The starting design was a 79-residue minibinder modelled against a GAE domain-containing protein from Cryptophyceae (the sequence may be just one domain of it). It sat with its first strand paired along an exposed strand edge of the target.

Target sequence: MATPQAPVAAPTPVGGGGLGLSAAGNPQMLAYDKNGITARMELVKHPSNKTLTQINASFTSSNAVPVTNFTFQAAVPKHAKLQINPPSSTTIPPSNSGTVTQVFRISNPMHDQKILSMRIKLDFALNGNSVSDVVQLDCFPPGV

Starting binder: DDDDDDFDGLAFQFGNLLVEVDADEGTAILRKPNGDVVEARESADPDVFEFEDKDGNRIVLRFEDDDGTPWVVRAELRR

Binder residues D8, G9 and A11 made backbone hydrogen bonds to target V76 and A74. Binder F7 and W71 lay on one side of that pairing, both reaching target A75 and R119, while binder L18 and E20 covered the other side, around target Q83 to P86. The structures were computed, and every effect comes from comparing how predicted interfaces were rated, so nothing here was measured. Each mutant was built on the best design up to that point, which I call the baseline, and all mutations are in the binder.

The first mutant was F7V. F7 sat in a loop, with its ring against target A75, V76, P77, S117, M118 and R119. Predicted binding was weaker, and the mutant had no reliable placement on the target. Valine is probably too short to span that patch.

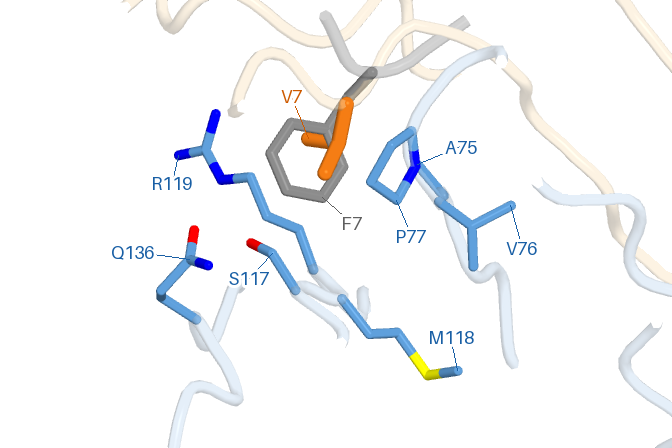
F7V beside target A75 to P77 and S117 to R119, with the old side chain gray, the new one orange and target residues blue. Each close-up shows one of several predicted models, with close polar atoms joined by dashes; some don't hold up in repeat predictions, and the text doesn't count them.

F7S/D8L/L10E/E20A changed the same phenylalanine along with D8 (touching target V76 and K78), L10 (on target A75) and E20 (on target Q83). This gave much weaker predicted binding. The binding geometry became uncertain. Making two hydrophobic contact residues polar was a plausible cause, though the mutations could not be separated.

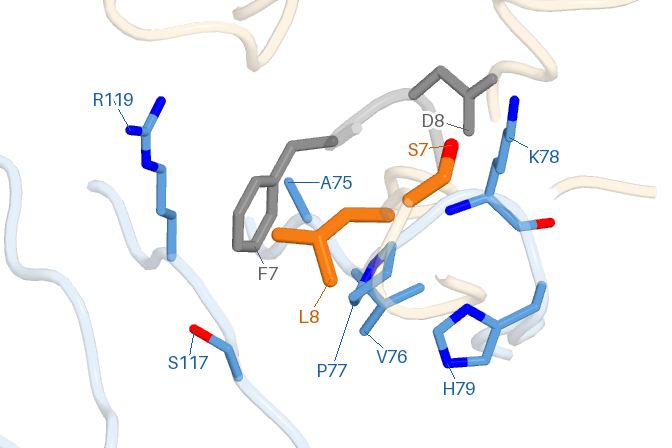
F7S and D8L overlaid on the baseline pose, near target A75 to H79, S117 and R119.

F7L put a leucine in the ring's place between target P77 and R119. Binding was predicted to weaken. Leucine reached the same target residues, while binder L18 lost target P86. The contacts explain little, but a flat ring may fill this surface more closely than a branched chain.

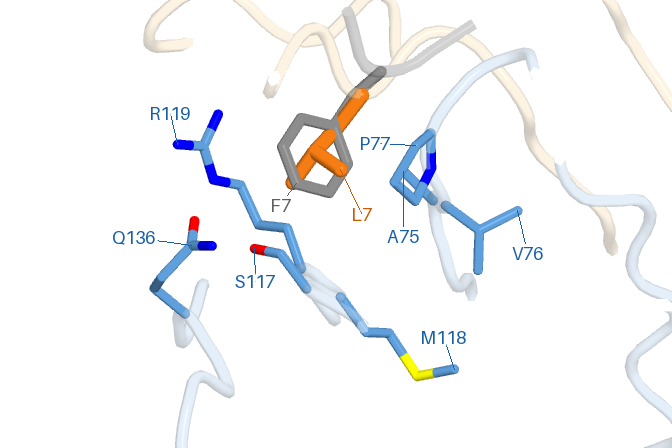
F7L with target A75 to P77, S117 to R119 and Q136.

In D8A/G9L/T69Q/V72Y, the first two positions had been hydrogen-bonded to the backbone of target V76, T69 to target R119, and V72 to target Q73. The combination was weaker in the prediction. L9 added contact with target V76 and K81, Y72 with Q73, and Q69 with A75. However, the hydrogen bonds from positions 8 and 69 disappeared, and binder Q13 and L18 lost contacts along target N85 to P87. Those losses may have outweighed the additions.

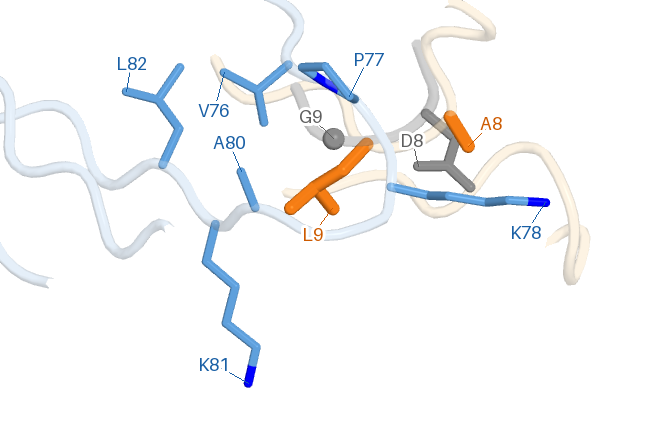
G9L and D8A near target V76 to K78 and A80 to L82.

F12W enlarged a first-strand residue that rested on target Q73. Predicted binding fell, and no dependable pose emerged. The indole may have been too large to fit beside the paired strands.

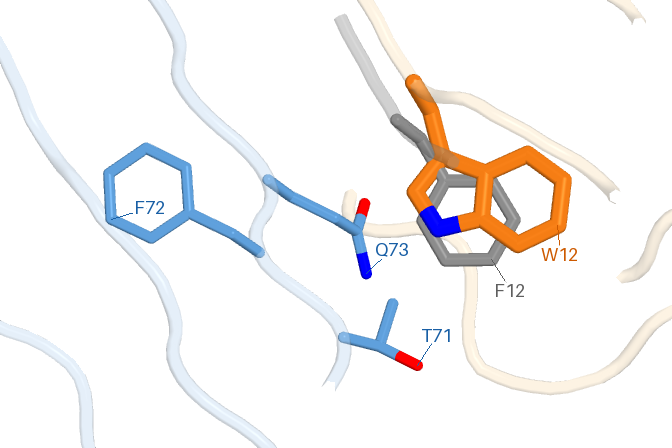
F12W beside target T71, F72 and Q73.

R31W changed a third-strand arginine that only grazed target Q83. The result was weaker predicted binding. Tryptophan found no lasting target contact, and so little changed at the interface that the contacts do not explain the drop.

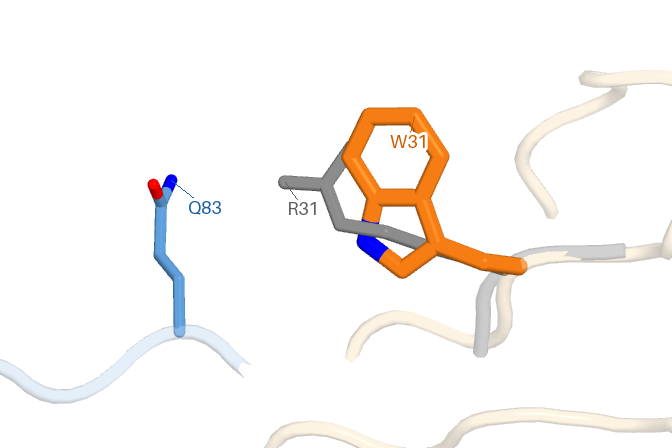
R31W and target Q83.

Next came D6E/F7W/L10F/Q13R. D6 had brushed target P77 and K78, F7 occupied its patch around R119, L10 touched target A75, and Q13 touched target P87. Predicted binding dropped sharply. The mutant could not be placed with any confidence. Larger rings at both 7 and 10 might have crowded target A75, but no single mutation could be blamed.

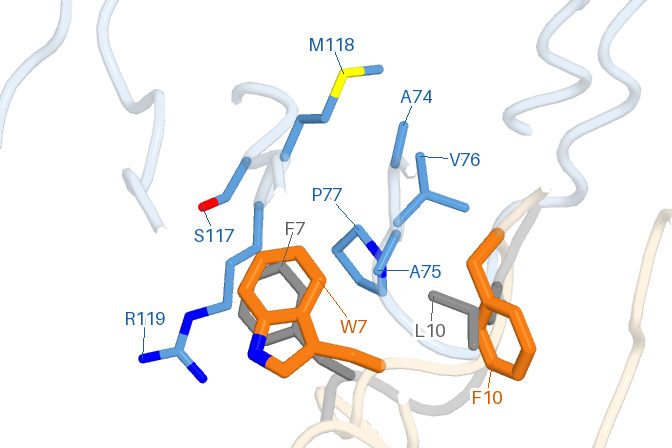
F7W and L10F near target A74 to P77 and S117 to R119.

G9I added a side chain where glycine had offered only a backbone hydrogen bond to target V76. Predicted binding was stronger, and this became the baseline. I9 kept the bond and also lay against target V76 and K78. Isoleucine favors strand geometry, so it likely steadied the pairing while covering more surface.

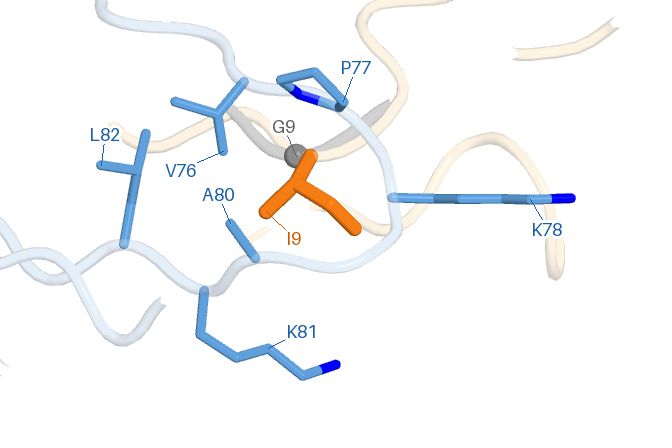
G9I beside target V76 to K78 and A80 to L82.

F7V/F12V/E20H/V72A altered F7 (whose patch now included target Q136), F12 and V72 (both at target Q73), and E20 (lightly touching target L82 and Q83). It came out weaker in predicted binding. H20 gained a hydrogen bond to the backbone of target L82, and V12 and A72 still reached Q73. V7, however, held only target A75 and V76, and binder I9 lost target K78. The shrunken footprint at 7 fit the earlier F7V result, although the other mutations may have contributed.

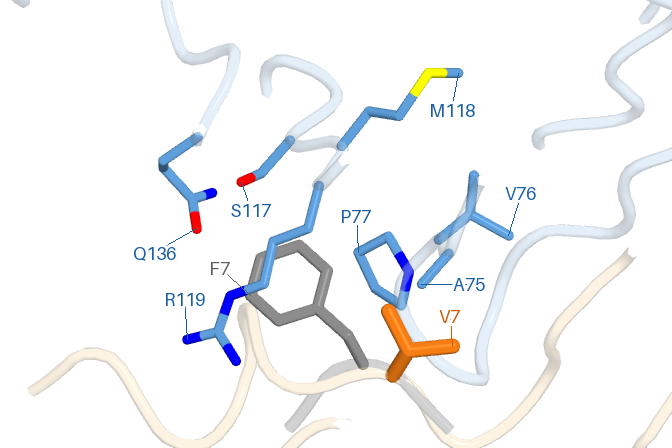
F7V with target A75 to P77, S117 to R119 and Q136.

V72T swapped a methyl for a hydroxyl on a seventh-strand residue whose backbone bonded to target Q73. Binding was predicted to be far weaker, and the pose was no longer well defined. A backbone contact does not explain such a loss. Perhaps the nonpolar valine helped hold this part of the binder in position.

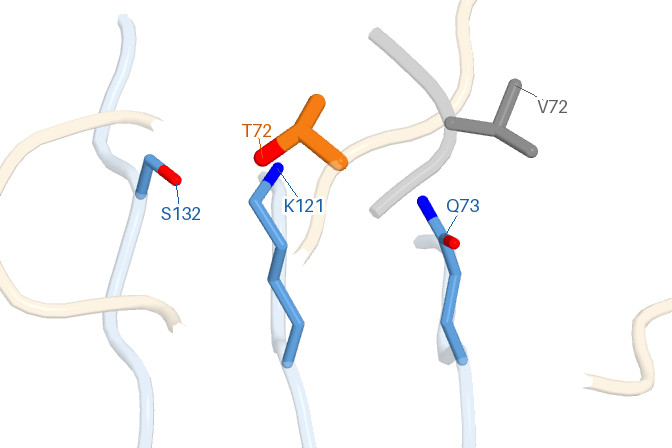
V72T overlaid on the baseline pose, with target Q73, K121 and S132.

D4S/Q13A/L18S/R79Q combined two changes near the ends of the chain with two at the interface. D4 had skimmed target P77, R79 had no regular partner, Q13 lay on target P86 and P87, and L18 just reached target I84. Predicted binding strengthened, so all four were carried forward. A13 kept P86, S18 hydrogen-bonded to the backbone of I84, and S4 and Q79 made no persistent contact. Binder E25 also gained a salt bridge to target K78, and binder W71 picked up target A74. Smaller residues at 13 and 18 may have let the binder settle closer, but the gain belonged to the whole set.

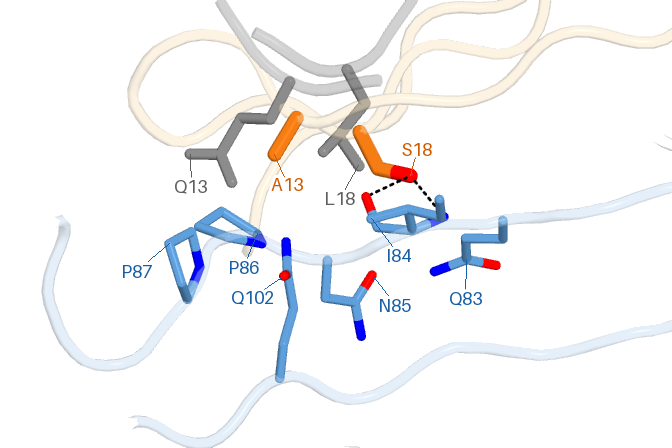
Q13A and L18S near target Q83 to P87 and Q102.

In D3S/D8G/A11N/V72I, D3 had been marginally touching target K114, D8 and V72 bonded to target V76 and Q73, and A11 paired with target A74 while facing L82 and I84. The prediction was for weaker binding. N11 added a hydrogen bond to A74, I72 kept its bond, and binder E20 formed a salt bridge with target K81. But G8 hardly engaged the target, binder I9 lost its side-chain contact with V76, and binder E25 and W71 lost target K78 and A75, respectively. A floppier loop or a polar group facing hydrophobic residues could each have been responsible.

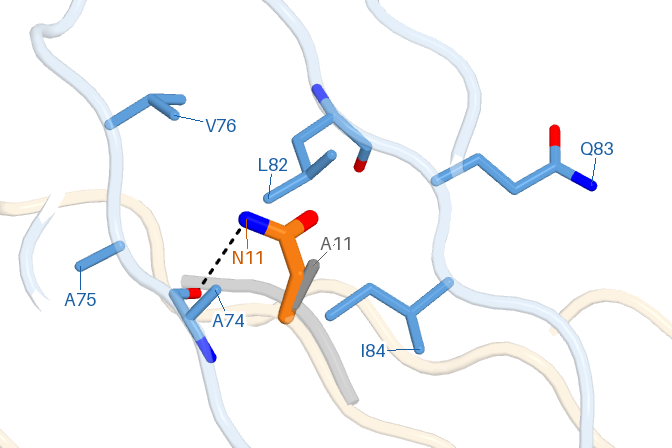
A11N with target A74 to V76 and L82 to I84.

I9L exchanged the isoleucine lying on target V76 and K78 for its isomer. Predicted binding was essentially unchanged, and I9 stayed. Leucine preserved those contacts and the backbone bond, and added target P77. Either aliphatic shape seemed adequate, which suggested that G9L had not been the problem in the earlier combination.

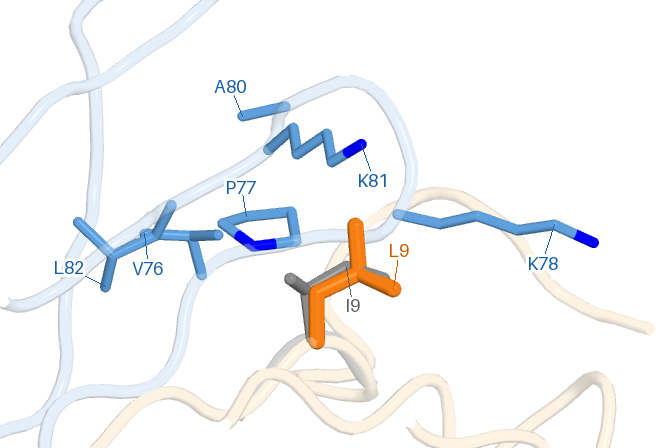
I9L beside target V76 to K78 and A80 to L82.

D8P changed the loop residue just before the first strand, whose backbone bonded to target V76. This mutant had stronger predicted binding and became the baseline. The hydrogen bond was gone, but P8 rested on target P77 and K78, and binder D24 gained contact with K78. Proline probably stiffened the loop in a useful shape. It also suggested that losing this bond did not, by itself, account for the results with A8 or G8.

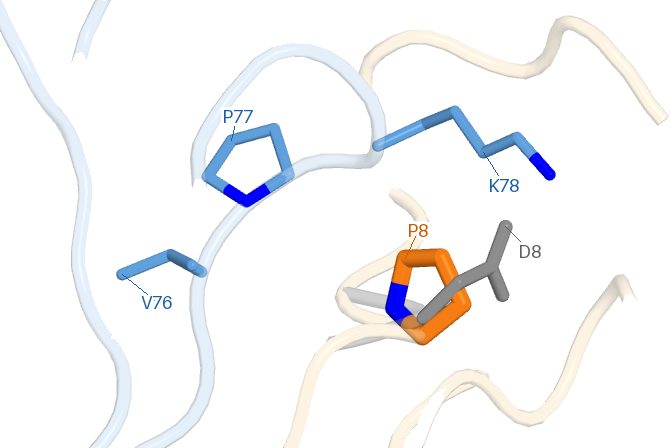
D8P next to target V76, P77 and K78.

F7Y/A13N/E25D/W71Y involved F7 in its usual patch, A13 on target P86, E25 in its salt bridge to target K78, and W71, which spread across target Q73, A75, R119, I120, K121 and V134. Predicted binding declined. Y7 added hydrogen bonds to target S117 and Q136, N13 added them to target I84 and Q102, and D25 kept the bridge. Y71, though, reached only Q73 and K121, and binder D24 lost K78. The new polar contacts apparently did not make up for the lost coverage.

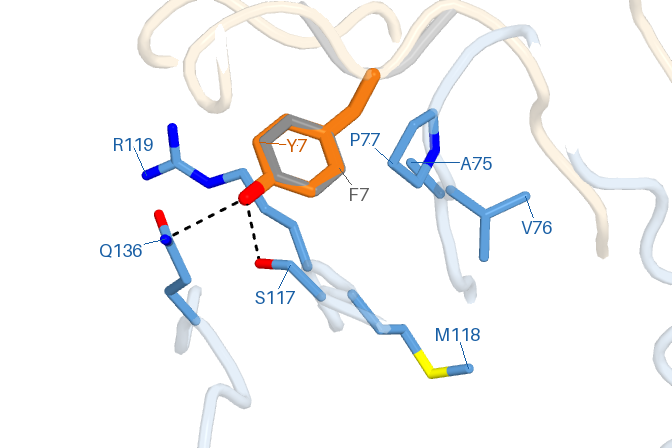
F7Y with target A75 to P77, S117 to R119 and Q136.

W71E on its own replaced that broad indole, lying between target A75, R119 and K121, with an acid. Here the predicted binding was weaker. E71 formed a salt bridge with K121 but left the rest of the patch, and binder D67 lost both its hydrogen bond and its salt bridge to R119. New contacts from binder E20 to target L82 and from binder T69 to R119 did not compensate. The basic residues here seemed to prefer a ring along their aliphatic stems to an extra counter-charge.

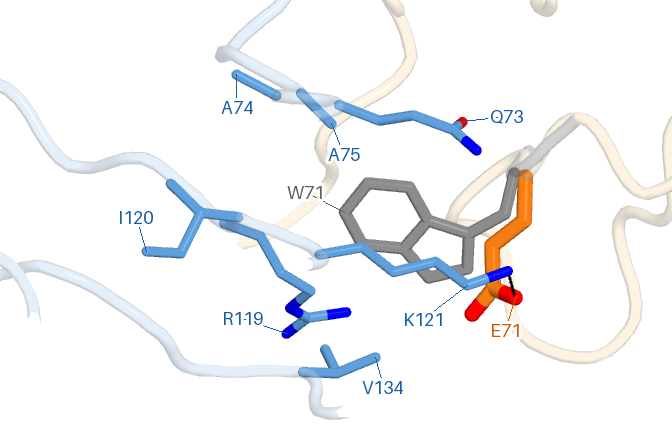
W71E near target Q73 to A75, R119 to K121 and V134.

A11W put a large ring where alanine paired with target A74 and faced L82, Q83 and I84. Predicted binding became much weaker. Tryptophan kept the same partners and the backbone bond, while binder A13 lost target P86. The contacts changed little for so large an effect, but the likeliest reading was that the ring wedged the two proteins apart.

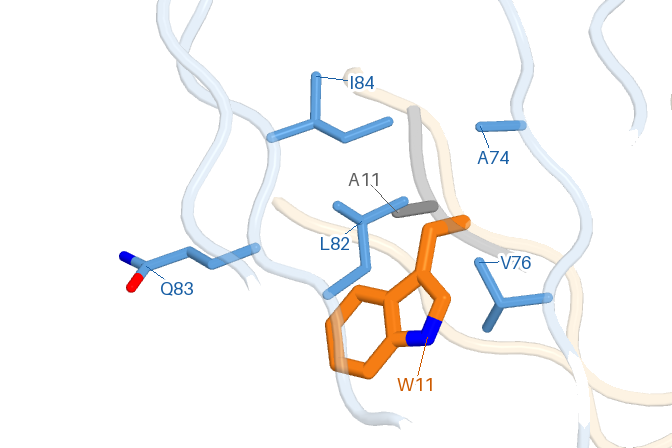
A11W with target A74, V76 and L82 to I84.

D2L changed a residue in the acidic N-terminal tail that had no consistent target contact. It made no real difference to predicted binding and was not kept. Leucine found no partner either, as one might expect this far from the interface.

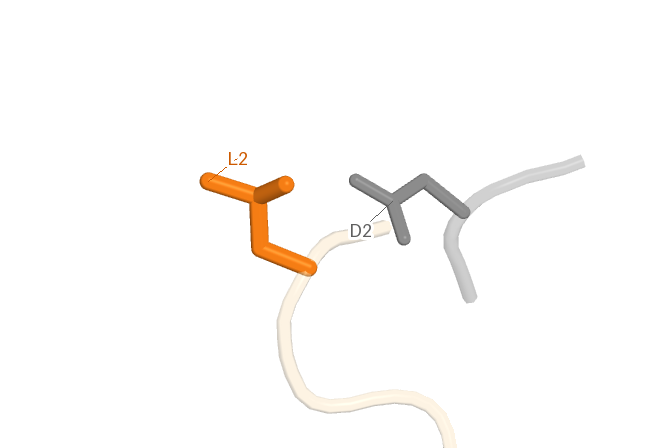
D2L with the baseline binder overlaid on the mutant pose, and no target residue close enough to draw.

The best design overall was therefore D4S/D8P/G9I/Q13A/L18S/R79Q, with a confidently modelled interface and much stronger predicted binding than the start.

Final binder: DDDSDDFPILAFAFGNLSVEVDADEGTAILRKPNGDVVEARESADPDVFEFEDKDGNRIVLRFEDDDGTPWVVRAELRQ

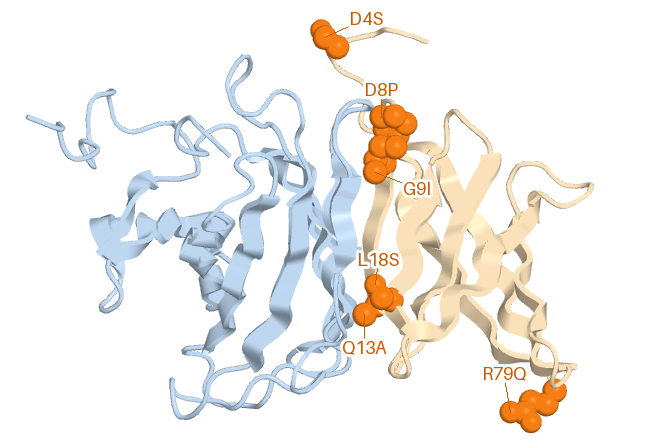
The whole final complex, with the target pale blue, the binder pale orange and side chains that differ from the start as orange spheres.

For this target, the predictions favored a binder strand paired through positions 9 and 11 with target V76 and A74, flanked by two aromatic anchors. These were F7, between target P77 and R119, and W71, across target A75, K121 and V134. They favored proline at 8, isoleucine or leucine at 9, a small residue at 11, and keeping F12 and V72 beside target Q73. Small residues at 13 and 18 suited target I84 to P86, though they were only tested as part of a set. Around the edge, the best model had binder D22, D24 and E25 paired with target K78, and binder D67 and T69 holding target R119. The changes to avoid, going by the predictions, were shrinking either anchor, putting tryptophan at 11, 12 or 31, putting threonine at 72, and trading broad nonpolar contact for extra hydrogen bonds or a salt bridge.